# Editing a minibinder against ribosomal protein uL1

The target was large ribosomal subunit protein uL1 from Neorickettsia sennetsu.

Target sequence: MREIVSADDALRKLLEKACKFNESVDVAVHFFSKDSVKIGCVFKYPFYFGRVLVFCGEPQMAQVIDENVTYGGEELIERIKAKKNFVKGYKYSLASPPMMSKLSKIARILGPRGLMPDSKYGLVTHDIAAAVTAILGGKALFKTNKAGVMHSKIGNLGMGFDKLRENFQIFCESVFATRPKNVSLQSYVRSISVSSTMGDGCFVDFLAL

Starting binder sequence: GEERRATLEEDARRYLRALRRNERLRRSPRLLVVVEPSPDGSPPELEPRGPNVVTIRGPQDLAVAVAREVLAAWRRAR

This is the structural model for those sequences.
């Protein structure tokens, strides 16, 4: 059995063993059930990990100005059809409801990359500016895979202990909030581990959070 | 016209001066700038909407240009 340590000790171990690179800090939550679990998490200390695509056909829409946000309508869809690697580096997509039917033309491109807008997370909306604001403000979306494991980035080692610890706490609280009323936390979550890109993971005593 | 542009540019300069003097806003990891196009003769305006959120209303090309200038200035002041 791998060593189980406090959240503080786990993060300090990652920071002490850091390579020269500003490595990602990732969390894995293993659930007992293989049922799908999805969360939206608003980190206190946002970090960059990609750009945002916005599909909206309206020519004079309110828009959040940011170098990492790309707006377009049908012309953007055609650009992506013509050059599939255009979407490299994008992590989120948003669409207005009328644009969703037109996105079917590129679903084979967007779907495998996790870039189809998901209405469950408010990514299909007429209020595009509000949705972009939430994403740039630190909203991150996570779901379990087929094995019942949720993989999440919570930051980079360069953020330091205090910011990573706060983000970790926020992430874990968001996960715990998905627990059904009549299921104990010990029966719901099998394990939580934290790791850096280059290092081994540490299992965290999540019952002590 | 030019009067509307001058007003929006002066509001942007005032906001940038306030931004430079406010350490809490400078330390924020992000400033969110929202452009809301003003299709008619409505007076252009720059309106703080909350901590590190500002809305710029006006002719789209001008509002976008001012928004980019505000973002660039914020990044320099951090």

All structures and changes in binding described here were computed, and none was measured.

## Strand 1, its flanking loops and helix 3

The first design changed the binder from S to A at position 38, a loop site with no stable contact with the target. Predicted affinity stayed about the same, and the starting sequence remained the working design. A38 was also free of the target, which probably explains the tolerance. New contacts appeared elsewhere, from binder R30, V34 and P37 to target F47, V64 and A62 respectively, but brought no evident benefit.

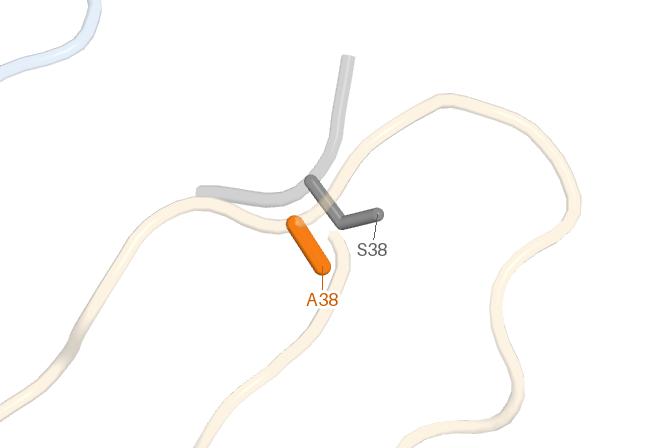
S to A at binder position 38, with the old side chain gray and the new one orange; target residues, blue in the close-ups, are too distant to appear here. Throughout, dashed lines are the polar contacts of just the one model drawn; the text counts only contacts that most of the models share.

The second design combined V to L at position 35 with P to F at position 37. In strand 1, V35 had made a backbone hydrogen bond with target Q63 and rested against target I65, while the loop residue P37 lay on target Q60 and M61. The verdict was reduced predicted binding, and the pair was dropped. The binder could no longer be placed reliably on the target. Larger side chains may have crowded the strand pairing, or the loop may have needed proline's rigidity.

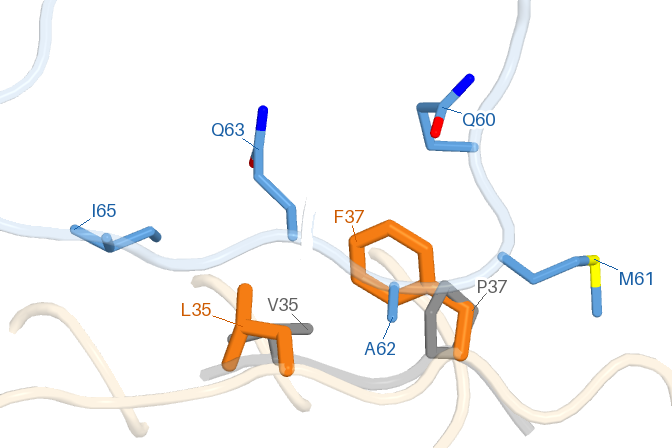
V to L at position 35 and P to F at position 37, with the old binder overlaid on the new pose, beside target Q60, M61, A62, Q63 and I65.

The third design made four edits: P to W at position 29, V to K at position 33, A to W at position 67 and L to V at position 71. The loop residue P29 had no regular partner, whereas the others all met target I65, V33 through a backbone hydrogen bond and A67 and L71 by packing from helix 3. The result was a worse predicted binder, which was not kept. Its position on the target was uncertain. A new charge and reshaped side chains plausibly spoiled the nonpolar surroundings of I65, although no single edit could be blamed.

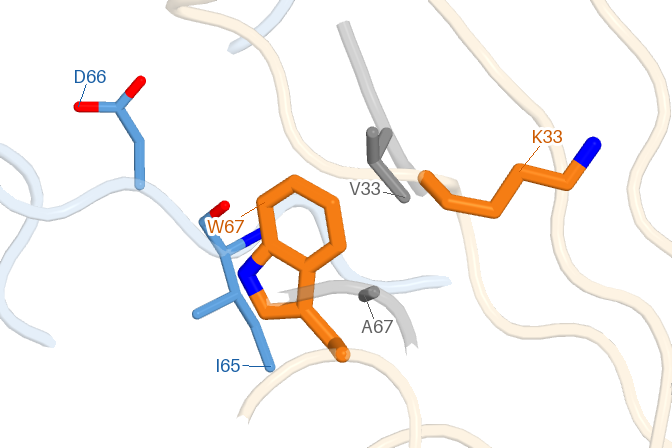
A to W at position 67 and V to K at position 33, with target I65 and D66.

The fourth design introduced L to D at position 32, Q to H at position 60, A to F at position 67 and L to V at position 71. L32 in strand 1 had packed against T133 and L136 of a target helix. In helix 3, binder Q60 had grazed target P59, Q60 and Q63, and A67 and L71 had covered target I65. The edits were predicted to loosen binding and were discarded. No dependable bound arrangement emerged. Aspartate is costly to bury against leucine, and the packing around I65 may also have suffered.

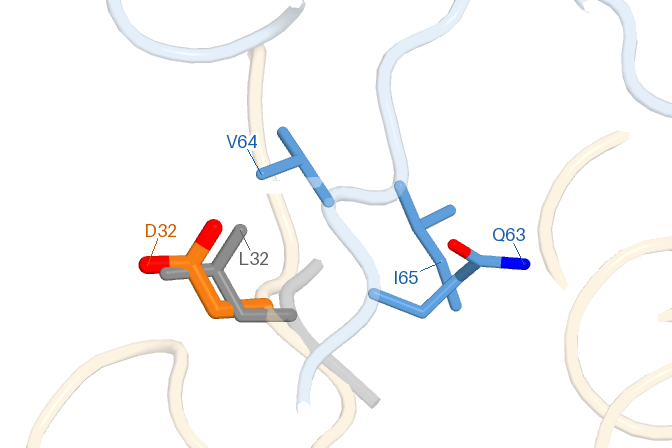
L to D at position 32, with the old binder overlaid on the new pose, beside target Q63, V64 and I65.

The fifth design paired P to N at position 37 with Q to L at position 60. The proline had rested on target Q60 and M61, and the glutamine had lightly touched the same target loop. Predicted affinity was probably diminished, so the working design stood. The modelled placement was too uncertain to assign contacts. As in the second design, losing proline may have made the binder's loop too flexible, but that edit was never tested alone.

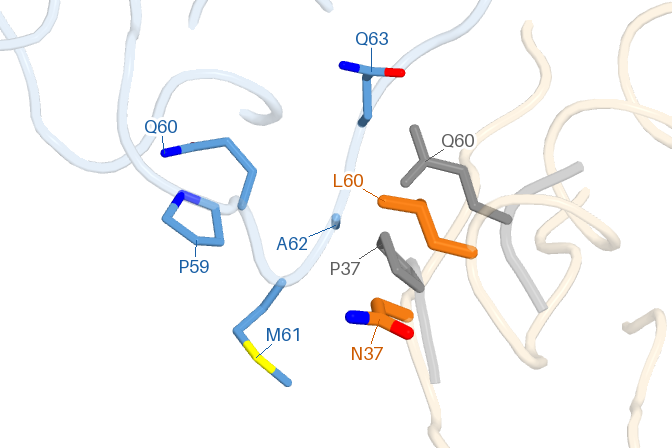
P to N at position 37 and Q to L at position 60, with target residues P59 through Q63.

## Strand 3 and the margins of the interface

The sixth design changed N to D at position 22, in a loop, and V to R at position 53, in strand 3. Neither original residue had consistently touched the target. The computed verdict was greatly improved binding, and this became the working design. D22 stayed clear of the target, and R53 only brushed target T133. Elsewhere, binder Q60 gained a hydrogen bond to target Q63, while binder L32 lost its packing with target L136 and binder P37 with target Q60. These modest shifts did not explain so large a gain, and neither edit could be credited separately.

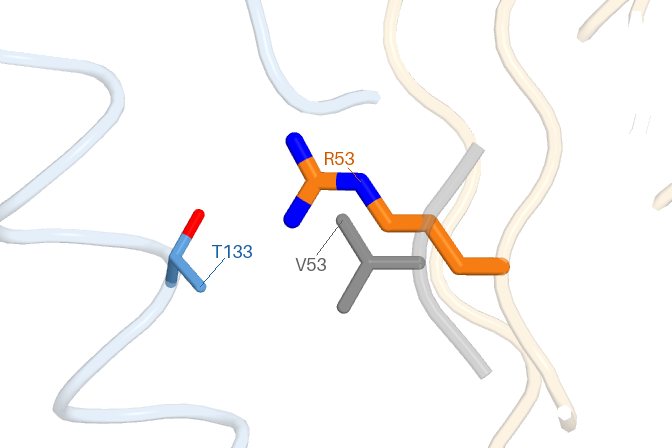
V to R at position 53, with target T133.

The seventh design made the single edit Q to H at position 60, replacing the residue that now formed a hydrogen bond with target Q63. It gave a slightly better predicted binder and was carried forward. H60 made only glancing contact with Q63. The hydrogen bond therefore seemed dispensable, though the contacts did not reveal why histidine was preferred. The result also suggested that the fourth design had suffered from its other edits.

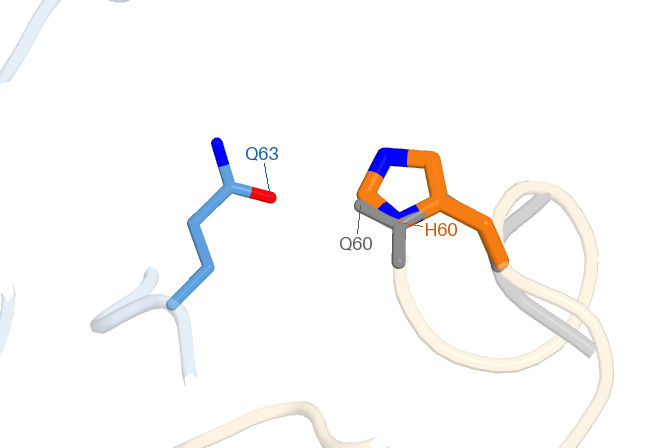
Q to H at position 60, with target Q63.

## Helices 2 and 3

The eighth design combined E to P at position 23, in helix 2, with L to A at position 62, in helix 3. Neither site had a lasting contact with the target. The pair was expected to make a looser binder and was set aside. Both new residues remained off the interface, while binder L32 gained packing with target T133 and binder R75 lost packing with target E67. Proline lacks the amide hydrogen that a helix needs, so it may have disturbed the fold, and shortening the leucine could also have contributed.

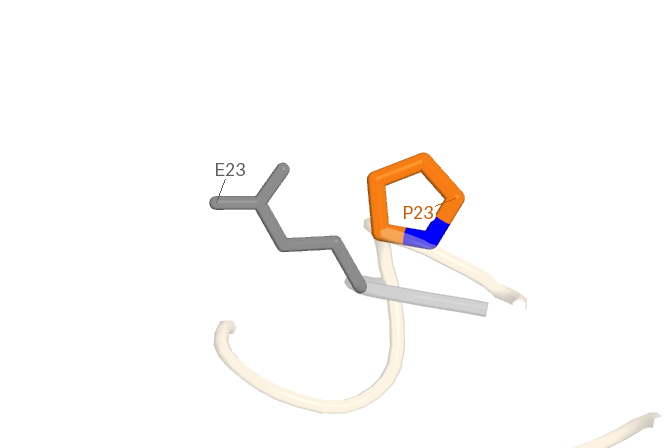
E to P at position 23, with the old binder overlaid on the new pose and no target residue near enough to draw.

The ninth design changed R to Y at position 75, where the arginine of helix 3 had lain against target E67 and formed a salt bridge with it. Predicted affinity was essentially retained, and the working design kept its arginine. Y75 made no persistent contact with the target. The salt bridge apparently contributed little, as is common when charged groups can interact with water instead.

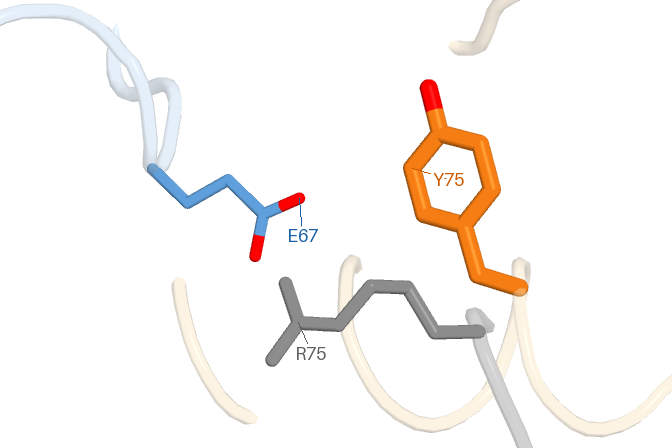
R to Y at position 75, with target E67.

The tenth design changed R to E at position 27, a helix 2 site without a regular target partner. The verdict was practically unchanged predicted binding, and the edit was not adopted. E27 likewise found no partner, which probably explains why reversing the charge mattered so little.

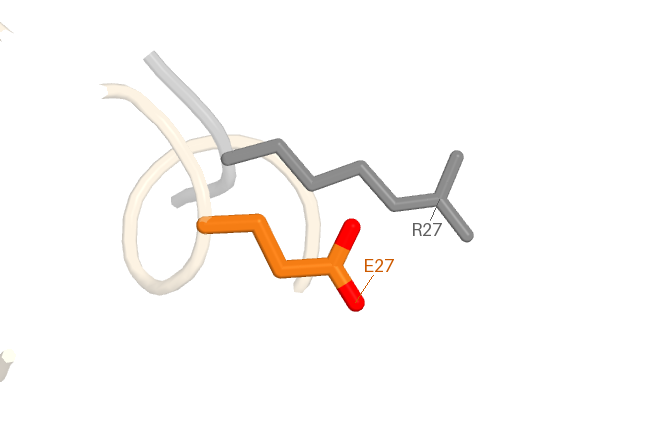
R to E at position 27, with no target residue near enough to draw.

## The face formed by strand 1 and helix 3

The eleventh design comprised V to L at position 33, V to Q at position 35, P to F at position 37 and H to T at position 60. V33 and V35 had paired with the backbones of target I65 and Q63, with V35 also packing against I65. P37 had rested on target M61, and H60 had grazed target Q63. The outcome was a worse binder in the prediction, and the edits were dropped.

Both backbone bonds survived. Q35 added a hydrogen bond to target Q63, F37 bonded to the backbone of target M61 and lay along M61 to Q63, and T60 still grazed Q63. Binder L32 also gained contact with target T133. However, binder E36, L71 and R75 lost their packing with target A62, I65 and E67 respectively. The added contacts may thus have come at the expense of the seating of helix 3.

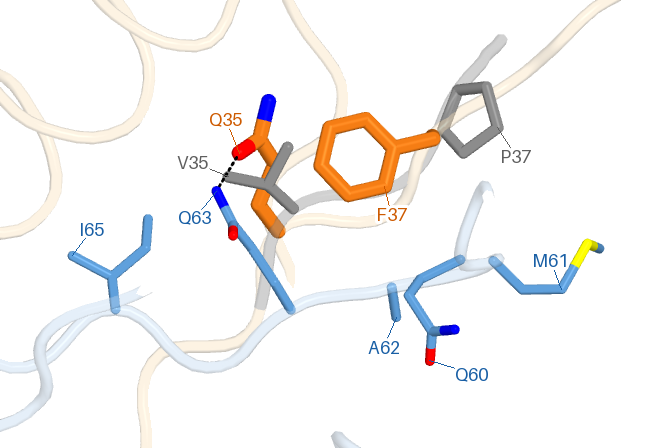
V to Q at position 35 and P to F at position 37, with target Q60, M61, A62, Q63 and I65.

The twelfth design introduced T to I at position 7 in helix 1, S to A at position 28 in a loop, L to I at position 32 in strand 1 and A to R at position 72 in helix 3. Only L32 had a stable contact, at this stage with target V64. Together the edits were predicted to make a slightly tighter binder, and all entered the working design. I32 packed against target L136, while the other three stayed off the interface. Isoleucine favors strands and offers a nonpolar surface to leucine, which might account for the gain, but its effect was not isolated.

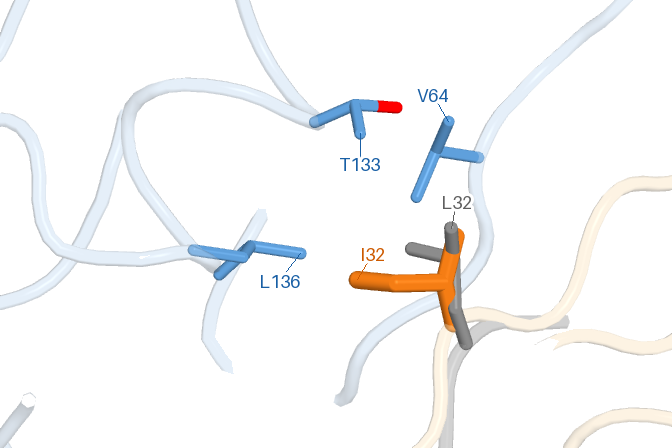
L to I at position 32, with target V64, T133 and L136.

The thirteenth design changed I to F at position 32, S to D at position 42, H to R at position 60 and L to A at position 62. I32 had lain against target L136 and H60 had brushed target Q63, whereas the loop residue S42 and the helical L62 had no steady partners. Predicted affinity held about level, and the working design was unaltered. F32 spread across target T133, L136 and G137, and R60 formed a hydrogen bond with target Q63. Meanwhile binder V34 and E36 left target A62, and binder P37 moved from target M61 to Q60, so gains and losses may have cancelled. The tolerance of A62 in this binder also pointed to proline as the likelier problem in the eighth design.

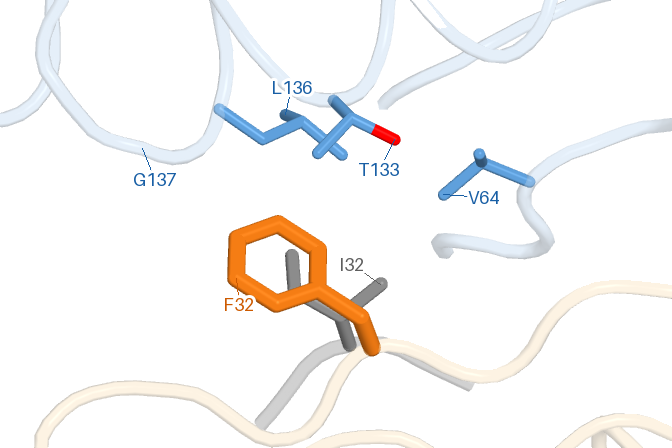
I to F at position 32, with target V64, T133, L136 and G137.

The fourteenth design changed L to M at position 71, where leucine had packed against target I65. The modelled verdict was reduced binding, so leucine was kept. M71 only skimmed target I65 and D66. Binder H60 settled against target Q63, but binder V34 and P37 lost contact with target A62 and M61. Because methionine is also nonpolar, leucine's particular shape probably mattered, a reading consistent with the two earlier designs that carried the shorter valine here.

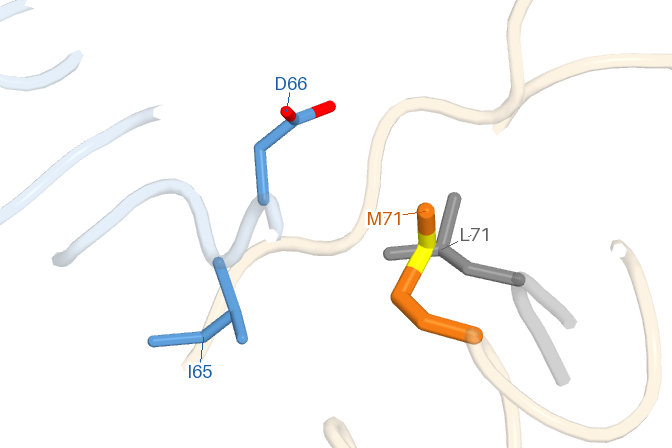
L to M at position 71, with target I65 and D66.

The fifteenth design combined R to V at position 30 with A to Y at position 67. From its loop, R30 had formed a salt bridge with target D66, hydrogen bonded to the backbone of target L136 and packed against that residue. A67 had sat against target I65. The pair gave a far worse predicted binder and was rejected. No trustworthy placement on the target remained. Valine cannot reproduce arginine's reach or polar bonds, and tyrosine may not have fitted beside I65, so either edit or both could have been responsible.

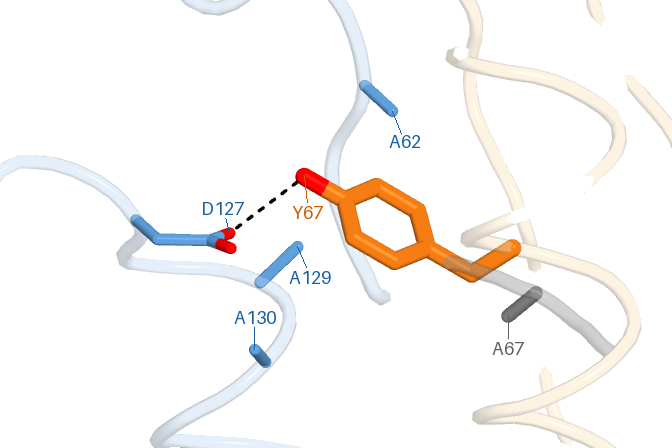
A to Y at position 67, with the old binder overlaid on the new pose, beside target A62, D127, A129 and A130.

## The interface as a whole

The best design overall was the twelfth, which differed from the start in carrying I7, D22, A28, I32, R53, H60 and R72. It was predicted to bind far better than the starting binder, and its interface was modelled with moderate confidence.

Final binder sequence: GEERRAILEEDARRYLRALRRDERLRRAPRLIVVVEPSPDGSPPELEPRGPNRVTIRGPHDLAVAVAREVLRAWRRAR

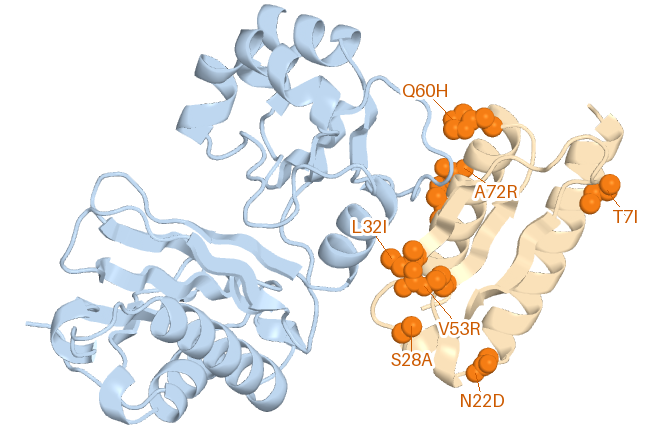
The whole final complex, with the target pale blue, the binder pale orange and the side chains that differ from the start shown as orange spheres.

The predictions favored a binder that paired its strand 1 backbone, at positions 33 and 35, with target I65 and Q63, and surrounded I65 with the nonpolar binder residues V35, V64, A67 and L71. Leucine at position 71 had the most direct support, while the preference for a small residue at 67, valine at 35 and proline at 37 rested on combined edits. Binder V34 and E36 lay on target A62, P37 on target M61 and P29 on target P46. Beside the target helix, the favored arrangement had a nonpolar side chain at position 32 against target L136, and arginine at position 30 linking L136 to target D66.

The predictions also favored keeping binder D22 and R53 together, although their benefit was unexplained, and slightly preferred histidine at position 60. Neither a hydrogen bond from that position nor the salt bridge from position 75 appeared necessary. They argued against methionine at 71 and, less directly, against aromatic bulk at 67, charge at 32 or 33, proline within helix 2, and the replacement of binder R30 or P37.